Client: My target is a Staphylococcus protein with a ribosomal protein eL8/eL30/eS12/Gadd45 domain. How does my starting antibody Fv sit on it?

Target: MTKEQIFNFLGLAMRARKVKVGESVLISEIKKRNIKLVILSTDASDNAKKNIKNKCDTYHVPFRVFGTRVELGQSLGKEERVNVGVTDSGFSKKLMSMIDEYCKE

Starting design: VH: EVQLVQSGAEVKKPGSSVKVSCKASGGIFSDYTYSWVRQAPGQGLEWMGAIFFALGKINYAQKFQGRVTITADESTSTAYMELSSLRSEDTAVYYCARDLGNSDPLAYWGQGTLVTVSS VL: NFMLTQPHSVSESPGKTVTISCTRSSGKIQDYNIQWYQQRPGSAPTTVIYEDDKRPSGVPDRFSGSIDSSSNSASLTISGLKTEDEADYYCQSFDYDIMISIFGGGTKLTVL

A model of the two together, with the target as the first chain:
């Protein structure tokens, strides 16, 4: 499992309209139970990680720390992104599996 | 209310083609994925292909590649499946279904269209 | 592509519990969603379980789904069997990598 494979799959989820970006949008969608996975950048501040992690814990949303802000942004055809929300359970399960396999290596 | 209403039963000769329609109501037509699934008498369910509007893509099961064509008319909210070069083993009930993928917690099925291929 | 393998038939008495298995041939079953469909004779299929273990509105809670990663299988469990549960049951999974859906071969449930 490579980083490129993971970013390509995240890009597919974006093209399928299954991705949300932006901290305020993401928190709002978490509260509505619309987010199935949060991906935080590896270079997010400790405060940003804690804030998003606390919301995910409260609403039982899995999260992963993966990719830099630049890498996440590029995978979505966007500028830098600190956090990414996946709204589809199937994309979410596969992304978590891919990230977890990559991180074991 | 979500409804998928299919065209009526057909009797076809070997070597001909059949085109089954599936008119959708409930929601915006192009917001969903529409699949075609068939079932021969006494047999299991067999996925034939789907139109994925969000991706602008149509995909077919390998078994049907080259004989099946899936289309849609957004102005009438209708999906179509055409199967060509019909054989007797194509005798089956053909279903359309919405959101057979991982994205919709409730899959909706049409009533089915019996296609009989006989000489 | 992958296959989903189900037993051809199962039978059990009213009021008892039955479990129908669905084994995935390749890839980790926990990485995909498994759906279960019920089909009575002469009728279109209906969803009884989606996303491994969730029930659509109107499906009784005696229907449950589960995943066993060690055997790479999903299970549909029906407790308190009723004669109306006599039907064919199909598991199904979608593969996002190749954008195809696969059904299991189906299981005929007989309620004796």
């Amino acid at each position: 499992m490579t980083k490129e494979q993971i970013f390509n799959f995240l890009g597919l989820a974006m093209r399928a309209r299954k991705v949300k970006v932006g901290e305020s949008v993401l928190i709002s969608e978490i509260k509505k139970r619309n987010i199935k996975l949060v991906i935080l950048s590896t270079d997010a501040s400790d405060n940003a990680k804690k804030n998003i992690k606390n919301k995910c814990d409260t609403y039982h949303v899995p999260f992963r720390v993966f990719g830099t802000r630049v890498e996440l942004g590029q995978s979505l055809g966007k500028e830098e992104r600190v956090n990414v929300g996946v709204t589809d359970s199937g994309f979410s399960k596969k992304l978590m599996s891919m990230i977890d396999e990559y991180c074991k290596e | 209310e979500v409804q998928l209403v299919q065209s009526g039963a057909e009797v076809k000769k070997p070597g001909s083609s059949v085109k089954v329609s599936c008119k959708a109501s409930g929601g915006i037509f192009s917001d969903y994925t529409y699949s075609w699934v068939r079932q021969a008498p006494g047999q299991g369910l067999e996925w034939m292909g789907a139109i994925f509007f969000a991706l602008g893509k149509i995909n077919y099961a390998q078994k049907f590649q080259g004989r099946v064509t899936i289309t849609a008319d957004e102005s009438t909210s209708t999906a179509y499946m055409e199967l060509s070069s019909l054989r007797s083993e194509d005798t089956a009930v053909y279903y359309c279904a919405r959101d057979l993928g991982n994205s919709d917690p409730l899959a909706y099925w049409g009533q089915g269209t019996l296609v009989t291929v006989s000489s | 592509n992958f296959m989903l393998t189900q037993p051809h038939s199962v039978s059990e008495s009213p009021g008892k519990t039955v479990t129908i298995s669905c084994t995935r041939s390749s890839g980790k079953i926990q990485d995909y969603n498994i759906q279960w469909y019920q089909q009575r004779p002469g009728s279109a299929p209906t969803t009884v379980i989606y996303e491994d273990d969730k029930r659509p509105s109107g499906v009784p809670d005696r229907f449950s789904g589960s995943i066993d990663s060690s055997s790479n299988s999903a299970s549909l469990t029906i407790s308190g069997l009723k004669t109306e549960d006599e039907a064919d049951y199909y598991c199904q999974s979608f593969d996002y990598d190749i954008m195809i859906s696969i059904f299991g071969g189906g299981t005929k449930l007989t309620v004796l």

Consultant: Mostly through its light chain. I mark antibody residues HC (heavy) or LC (light), numbered sequentially along each chain; unmarked residues are the target's. LC Asp31, LC Tyr32 and LC Asn33 hydrogen-bond along the helix bearing Ser89, Lys93, Lys94 and Ser97, while LC Asp52 and LC Asp97 form salt bridges with those lysines. LC Tyr96 rests against Phe9, Gly90 and Phe91, and HC Ala54 and HC Leu55 meet another helix around Ala16. All structures and binding effects here are computed by a model, not measured.

Client: What happens with LC D31E and LC N33Y?

Consultant: LC Asp31 hydrogen-bonds to Ser97, and LC Asn33 to Ser89 and Lys93. The pair ranks far lower than the start, with no reliable placement on the target. Tyrosine may be too bulky for asparagine's bridging role, but either edit could be responsible.

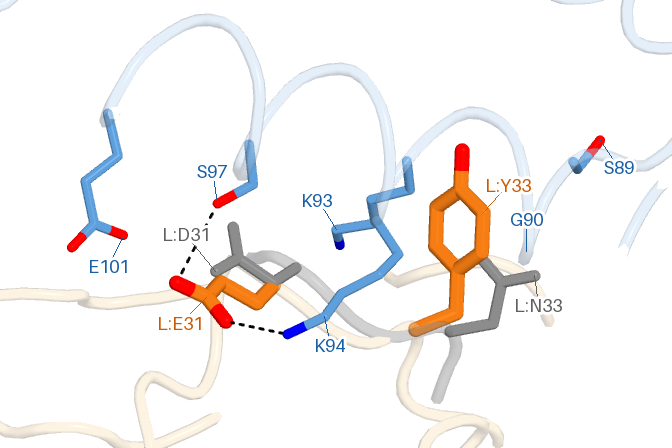
LC D31E and LC N33Y near Ser89, Lys93 and Ser97, with old side chains gray, new ones orange and target residues blue. In every panel, a dashed line is a polar contact in that particular model; the text goes by what most predictions agree on, which may be fewer bonds.

Client: And LC E51D with LC D52E?

Consultant: LC Glu51 only grazes Ser89, whereas LC Asp52 pairs with Lys93. Predicted binding is greatly reduced, and the pose is uncertain. Both charges are preserved, so side-chain length probably matters here.

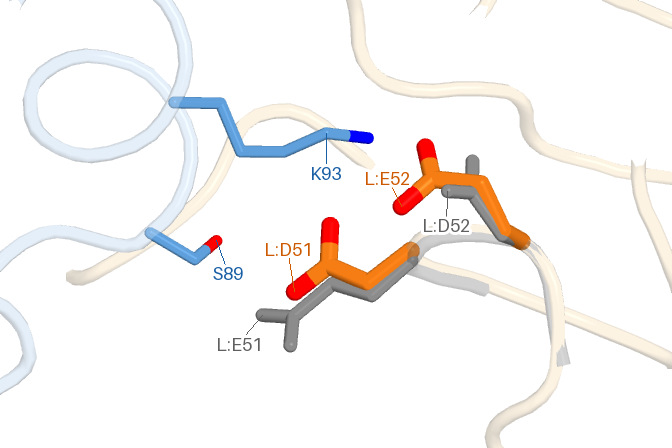
LC E51D and LC D52E beside Ser89 and Lys93, overlaid on the earlier pose.

Client: What about HC N102D plus HC P105L?

Consultant: HC Asn102 brushes Asp88, and HC Pro105 has no consistent partner. Predicted binding is essentially unchanged, so the start remains the running best. HC Asp102 puts a like charge near Asp88, apparently at little net cost, and HC Leu105 finds no lasting contact.

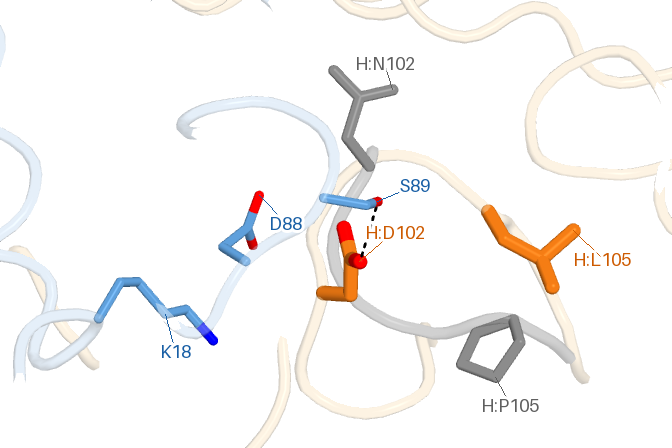
HC N102D and HC P105L with Lys18, Asp88 and Ser89, the old binder overlaid on the new pose.

Client: Suppose HC N102D comes with LC D52L instead?

Consultant: That alters both the light touch on Asp88 and the salt bridge to Lys93. The predicted effect is strongly negative, with no trustworthy pose. Since HC N102D is tolerated in the previous trial, the likelier cause is leucine's inability to balance the lysine's charge.

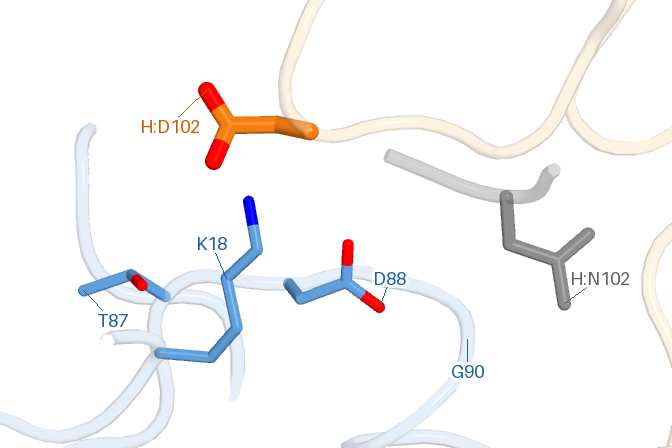
HC N102D near Lys18, Thr87 and Asp88, overlaid on the earlier pose.

Client: How does LC D31N do alone?

Consultant: It turns the acid bonded to Ser97 into an amide. The variant ranks lower and cannot be placed with confidence. Asparagine can also hydrogen-bond, so the contacts leave this unexplained.

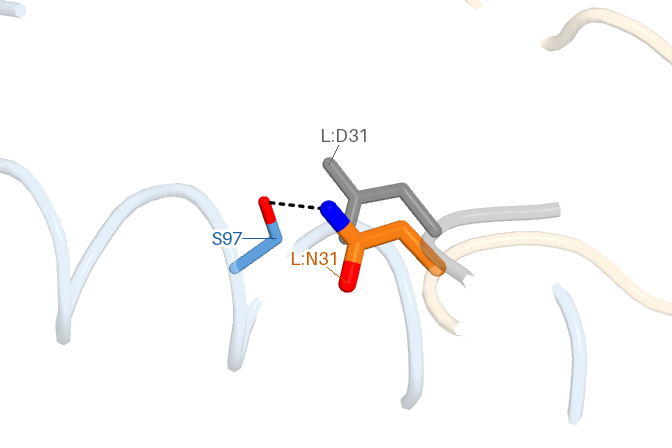
LC D31N beside Ser97.

Client: And LC E51D alone?

Consultant: This shortens the glutamate that skims Ser89. It ranks about level with the start and is not kept, although the aspartate hydrogen-bonds to Ser89. That points to LC D52E as the probable problem in their earlier pairing.

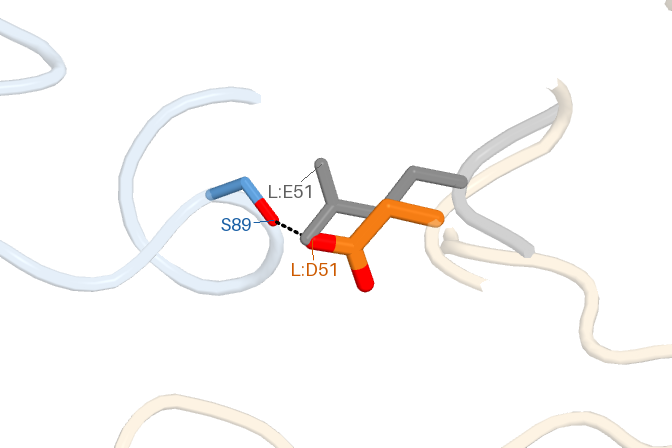
LC E51D beside Ser89.

Client: What if LC Y32R accompanies LC E51D?

Consultant: LC Tyr32 has a backbone hydrogen bond with Lys93 and also bonds to Lys94; LC Glu51 lies just within reach of Ser89. The combination is expected to reduce affinity sharply, and no dependable pose emerges. With LC E51D neutral alone, I suspect the arginine, a positive charge beside two lysines.

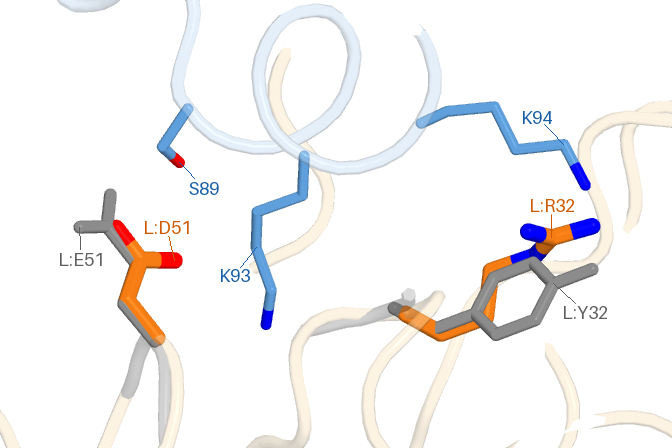
LC Y32R and LC E51D near Ser89, Lys93 and Lys94, overlaid on the earlier pose.

Client: What comes of HC A54Y with LC D97R?

Consultant: HC Ala54 sits against Ala16, and LC Asp97 forms a salt bridge with Lys94. This trial ranks far lower, its pose unresolved. Repulsion between arginine and Lys94 is plausible, though the tyrosine's bulk may contribute.

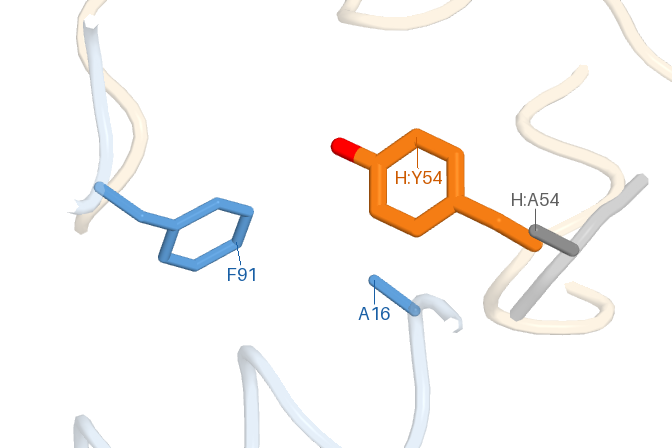
HC A54Y near Ala16 and Phe91, overlaid on the earlier pose.

Client: And LC Y32G with LC D52N?

Consultant: LC Tyr32 bonds to Lys93 and Lys94, and LC Asp52 offsets the charge of Lys93. Predicted binding is reduced, and the new contacts are uncertain. Removing the ring and neutralizing the acid could each loosen the hold on these lysines.

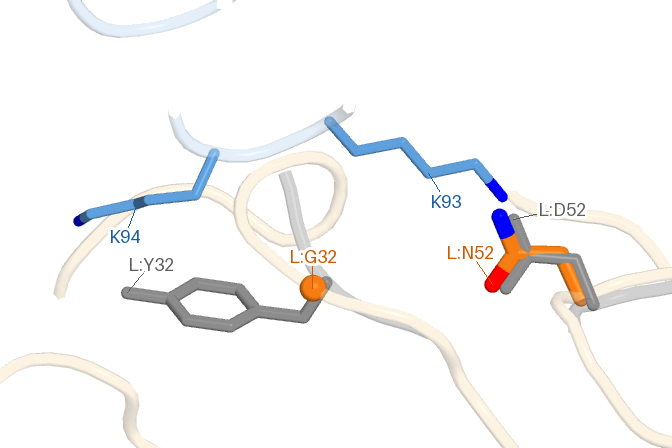
LC Y32G and LC D52N beside Lys93 and Lys94.

Client: How about HC A54W with LC D31Y?

Consultant: The alanine touches Ala16, and the aspartate bonds to Ser97. The pair ranks higher and becomes the running best. HC Trp54 spreads over Leu12, Ala16 and Phe91, while LC Tyr31 lies against Ser97. HC Leu55 trades its packing for a backbone hydrogen bond with Arg15, and LC Tyr96 loses its bond to Asp88. Extra buried surface may explain the gain, but this trial cannot say which ring helps.

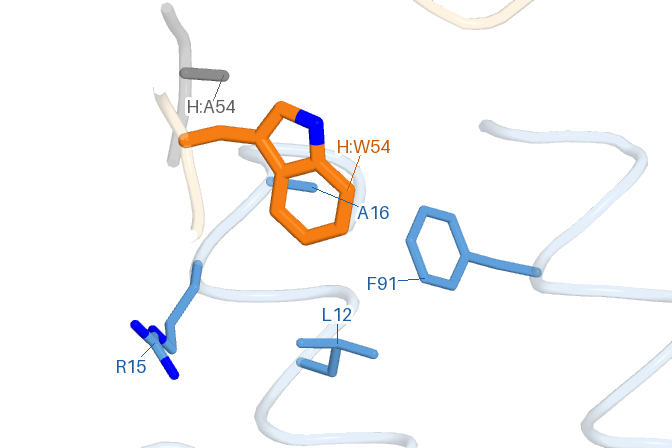
HC A54W among Leu12, Arg15, Ala16 and Phe91.

Client: On that design, what do HC G101K and LC D97E do?

Consultant: HC Gly101 has a backbone hydrogen bond with Lys18, and LC Asp97 pairs with Lys94. Predicted binding is improved, and both edits carry forward. HC Lys101 keeps the backbone bond, while LC Glu97 shows no stable contact in this model, so the contacts do not account for the gain.

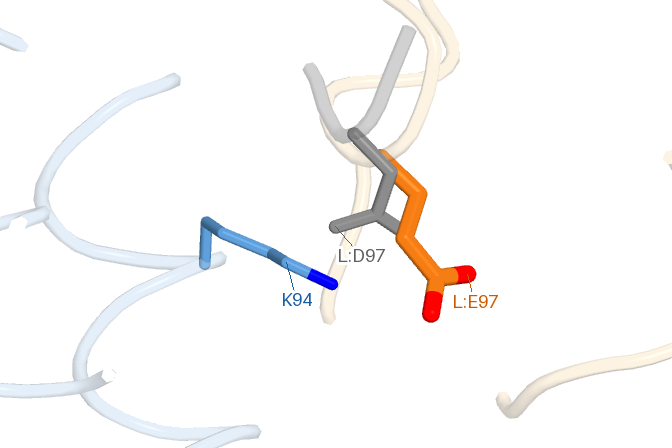
LC D97E near Lys94.

Client: What about HC L100Q with LC E51Y?

Consultant: HC Leu100 makes no regular target contact, while LC Glu51 now leans on Ser89. The predicted effect is large and negative, leaving no credible pose. Tyrosine might crowd Ser89, or glutamine might unsettle the heavy-chain loop.

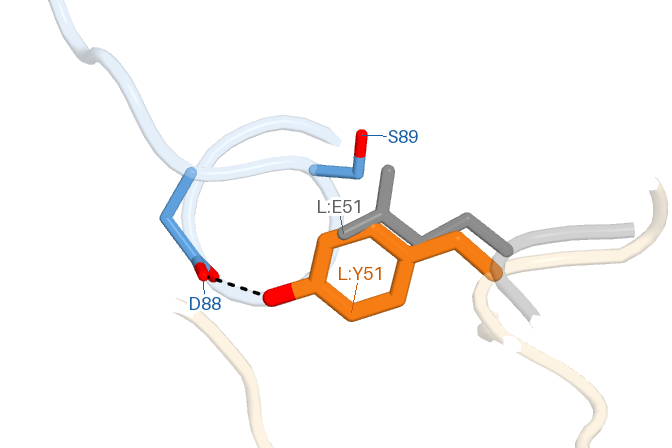
LC E51Y near Asp88 and Ser89.

Client: And HC W54A?

Consultant: That removes the ring covering Leu12, Ala16 and Phe91. It is expected to enhance affinity, giving a new running best. HC Ala54 touches only Ala16, but LC Tyr31 gains packing against Met1 and Lys94. Perhaps the smaller residue lets the light chain settle better. It also suggests that LC D31Y drives the gain in its pairing with HC A54W, though the background differs.

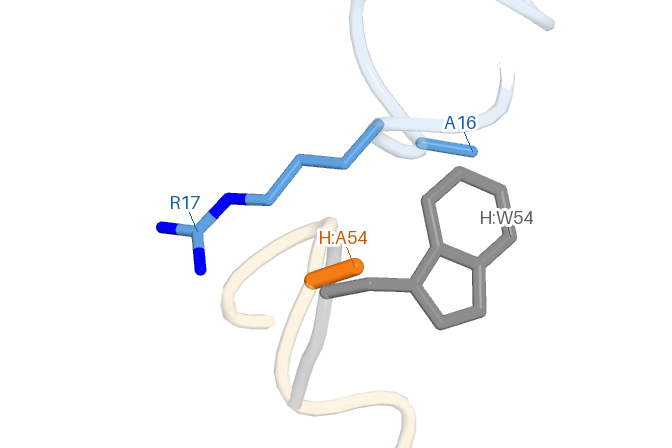
HC W54A near Ala16 and Arg17, the old binder overlaid on the new pose.

Client: What does LC Y96K do?

Consultant: LC Tyr96 nestles against Phe9, Gly90 and Phe91, and in the running best it hydrogen-bonds to Asp88. The variant ranks far lower. The modelled antibody shifts, with LC Lys96 meeting Lys53, Cys56 and Phe63 and forming a salt bridge with Asp57, while HC Asn102 loses contacts with Asp88 and Ser89. The ring probably anchors the original pose on a hydrophobic patch that suits lysine poorly.

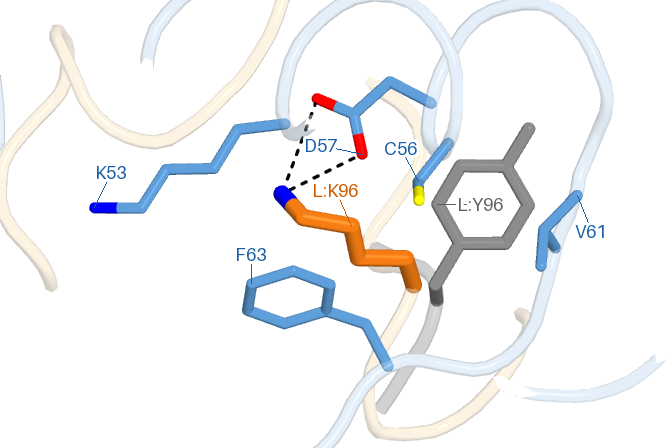
LC Y96K near Lys53, Cys56, Asp57 and Phe63, the old binder overlaid on the new pose.

Client: How do HC D99N and LC E97D fare?

Consultant: HC Asp99 has no persistent target partner. LC Glu97 now lies against Phe9 and Lys94 and forms a salt bridge with the latter. Predicted binding is much reduced. LC Asp97 keeps the bridge but not the packing, and HC Asn99 remains unengaged. Elsewhere, HC Asn102 loses a backbone bond with Ser89 and HC Leu55 picks up Leu12. Glutamate's extra methylene may supply useful reach, although the edits are not separated.

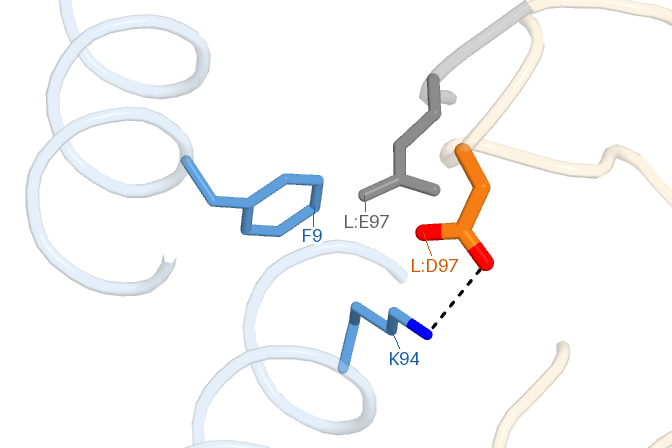
LC E97D beside Phe9 and Lys94.

Client: What about HC A54V?

Consultant: This enlarges the alanine resting on Ala16. The predicted effect is negative, even though valine reaches Arg17 as well as Ala16. As with tryptophan, more contact brings no advantage over alanine, suggesting that a small side chain fits best.

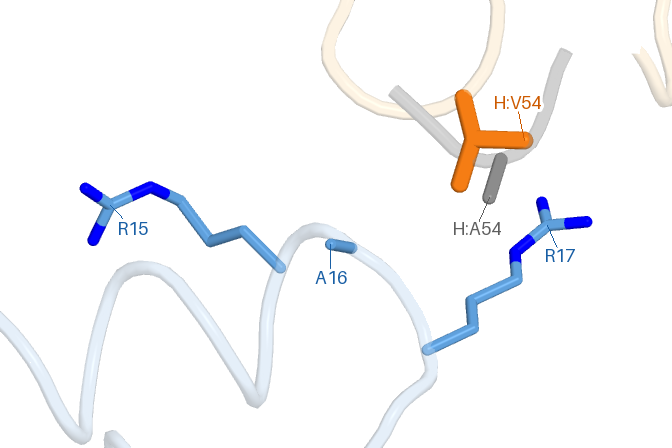
HC A54V beside Arg15, Ala16 and Arg17.

Client: And HC N102L?

Consultant: In the running best, HC Asn102 hydrogen-bonds to Lys18, fits against Thr87 and Asp88, and has backbone bonds with Ser89. The edit is expected to reduce affinity greatly. Leucine merely rests against Lys18. Some contacts appear elsewhere, including a bond from LC Asn33 to Lys93, but LC Lys28 loses its salt bridge with Glu101, LC Gln30 its bond to Ser97, and LC Tyr31 its contact with Met1. A compact polar residue probably helps seat the whole interface, consistent with the earlier tolerance of aspartate.

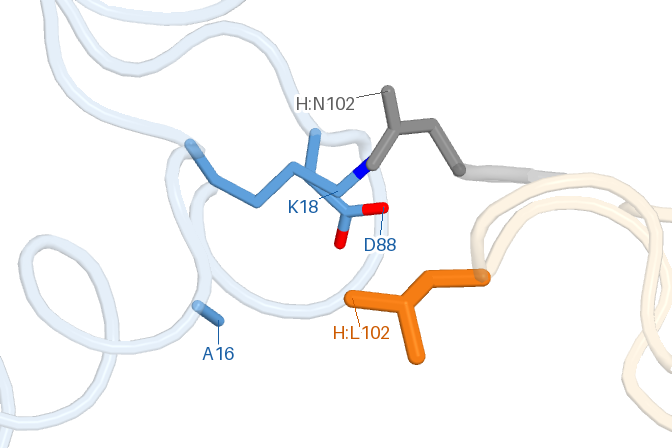
HC N102L near Ala16, Lys18 and Asp88, the old binder overlaid on the new pose.

Client: What happens with HC D99N and LC Q30G?

Consultant: HC Asp99 lacks a steady partner, and LC Gln30 has a backbone hydrogen bond with Ser97. The predicted effect is roughly neutral, and neither edit is kept. HC Asn99 stays unengaged and LC Gly30 preserves the bond, which apparently needs no side chain, though HC Asn102 loses some contact with Asp88 and Ser89. Tolerance of HC D99N here makes LC E97D the likelier cause of their earlier drop.

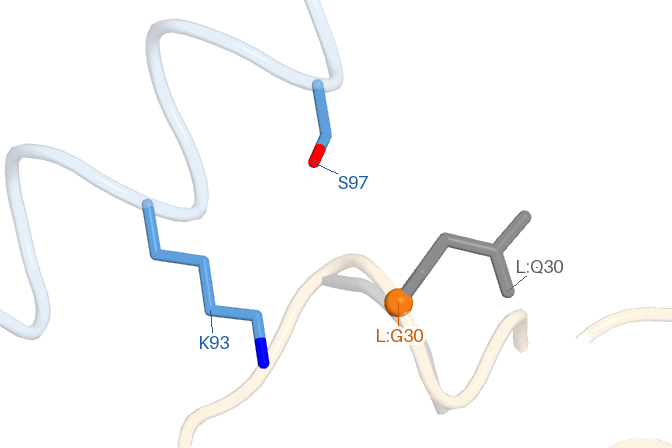
LC Q30G near Lys93 and Ser97.

Client: Which design ranks highest overall?

Consultant: The one from the HC W54A trial. It differs from the start by HC G101K, LC D31Y and LC D97E, ranks far higher, and has a confidently predicted interface.

Final design: VH: EVQLVQSGAEVKKPGSSVKVSCKASGGIFSDYTYSWVRQAPGQGLEWMGAIFFALGKINYAQKFQGRVTITADESTSTAYMELSSLRSEDTAVYYCARDLKNSDPLAYWGQGTLVTVSS VL: NFMLTQPHSVSESPGKTVTISCTRSSGKIQYYNIQWYQQRPGSAPTTVIYEDDKRPSGVPDRFSGSIDSSSNSASLTISGLKTEDEADYYCQSFDYEIMISIFGGGTKLTVL

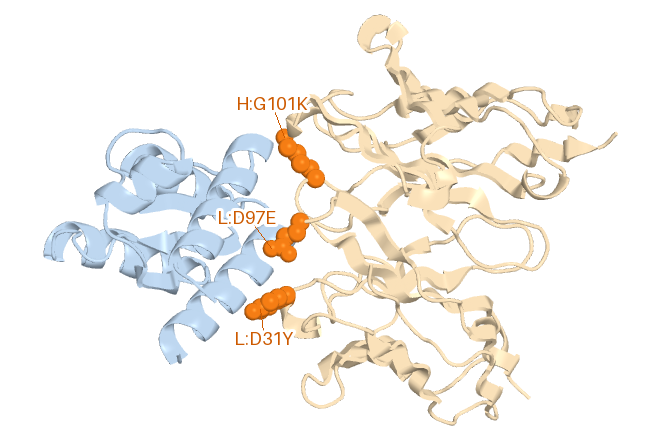
The whole final complex, with the target pale blue, the binder pale orange and side chains that differ from the start as orange spheres.

Client: So what does this target want from a binder?

Consultant: The predictions favor aromatic and acidic residues along the helix from Ser89 to Glu101. LC Tyr96 covers Phe9, Gly90 and Phe91. LC Tyr31 lies over Met1, Lys94 and Ser97 and bonds to Glu101, and LC Tyr32 engages Lys93 and Lys94. Those lysines appear to prefer acids of particular lengths, LC Asp52 for Lys93 and LC Glu97 for Lys94, though that evidence comes from paired edits.

Around Ser89, the predictions favor polar side chains: HC Asn102, LC Asn33 and an acid at LC position 51. Against Ala16 they favor the small HC Ala54. HC Lys101 is retained, but its own contribution is unknown.

They argue against bulk at HC position 54, leucine at HC position 102 and lysine at LC position 96. Less directly, they also disfavor large rings near Ser89, neutralizing LC Asp52, and positive charges facing Lys93 and Lys94.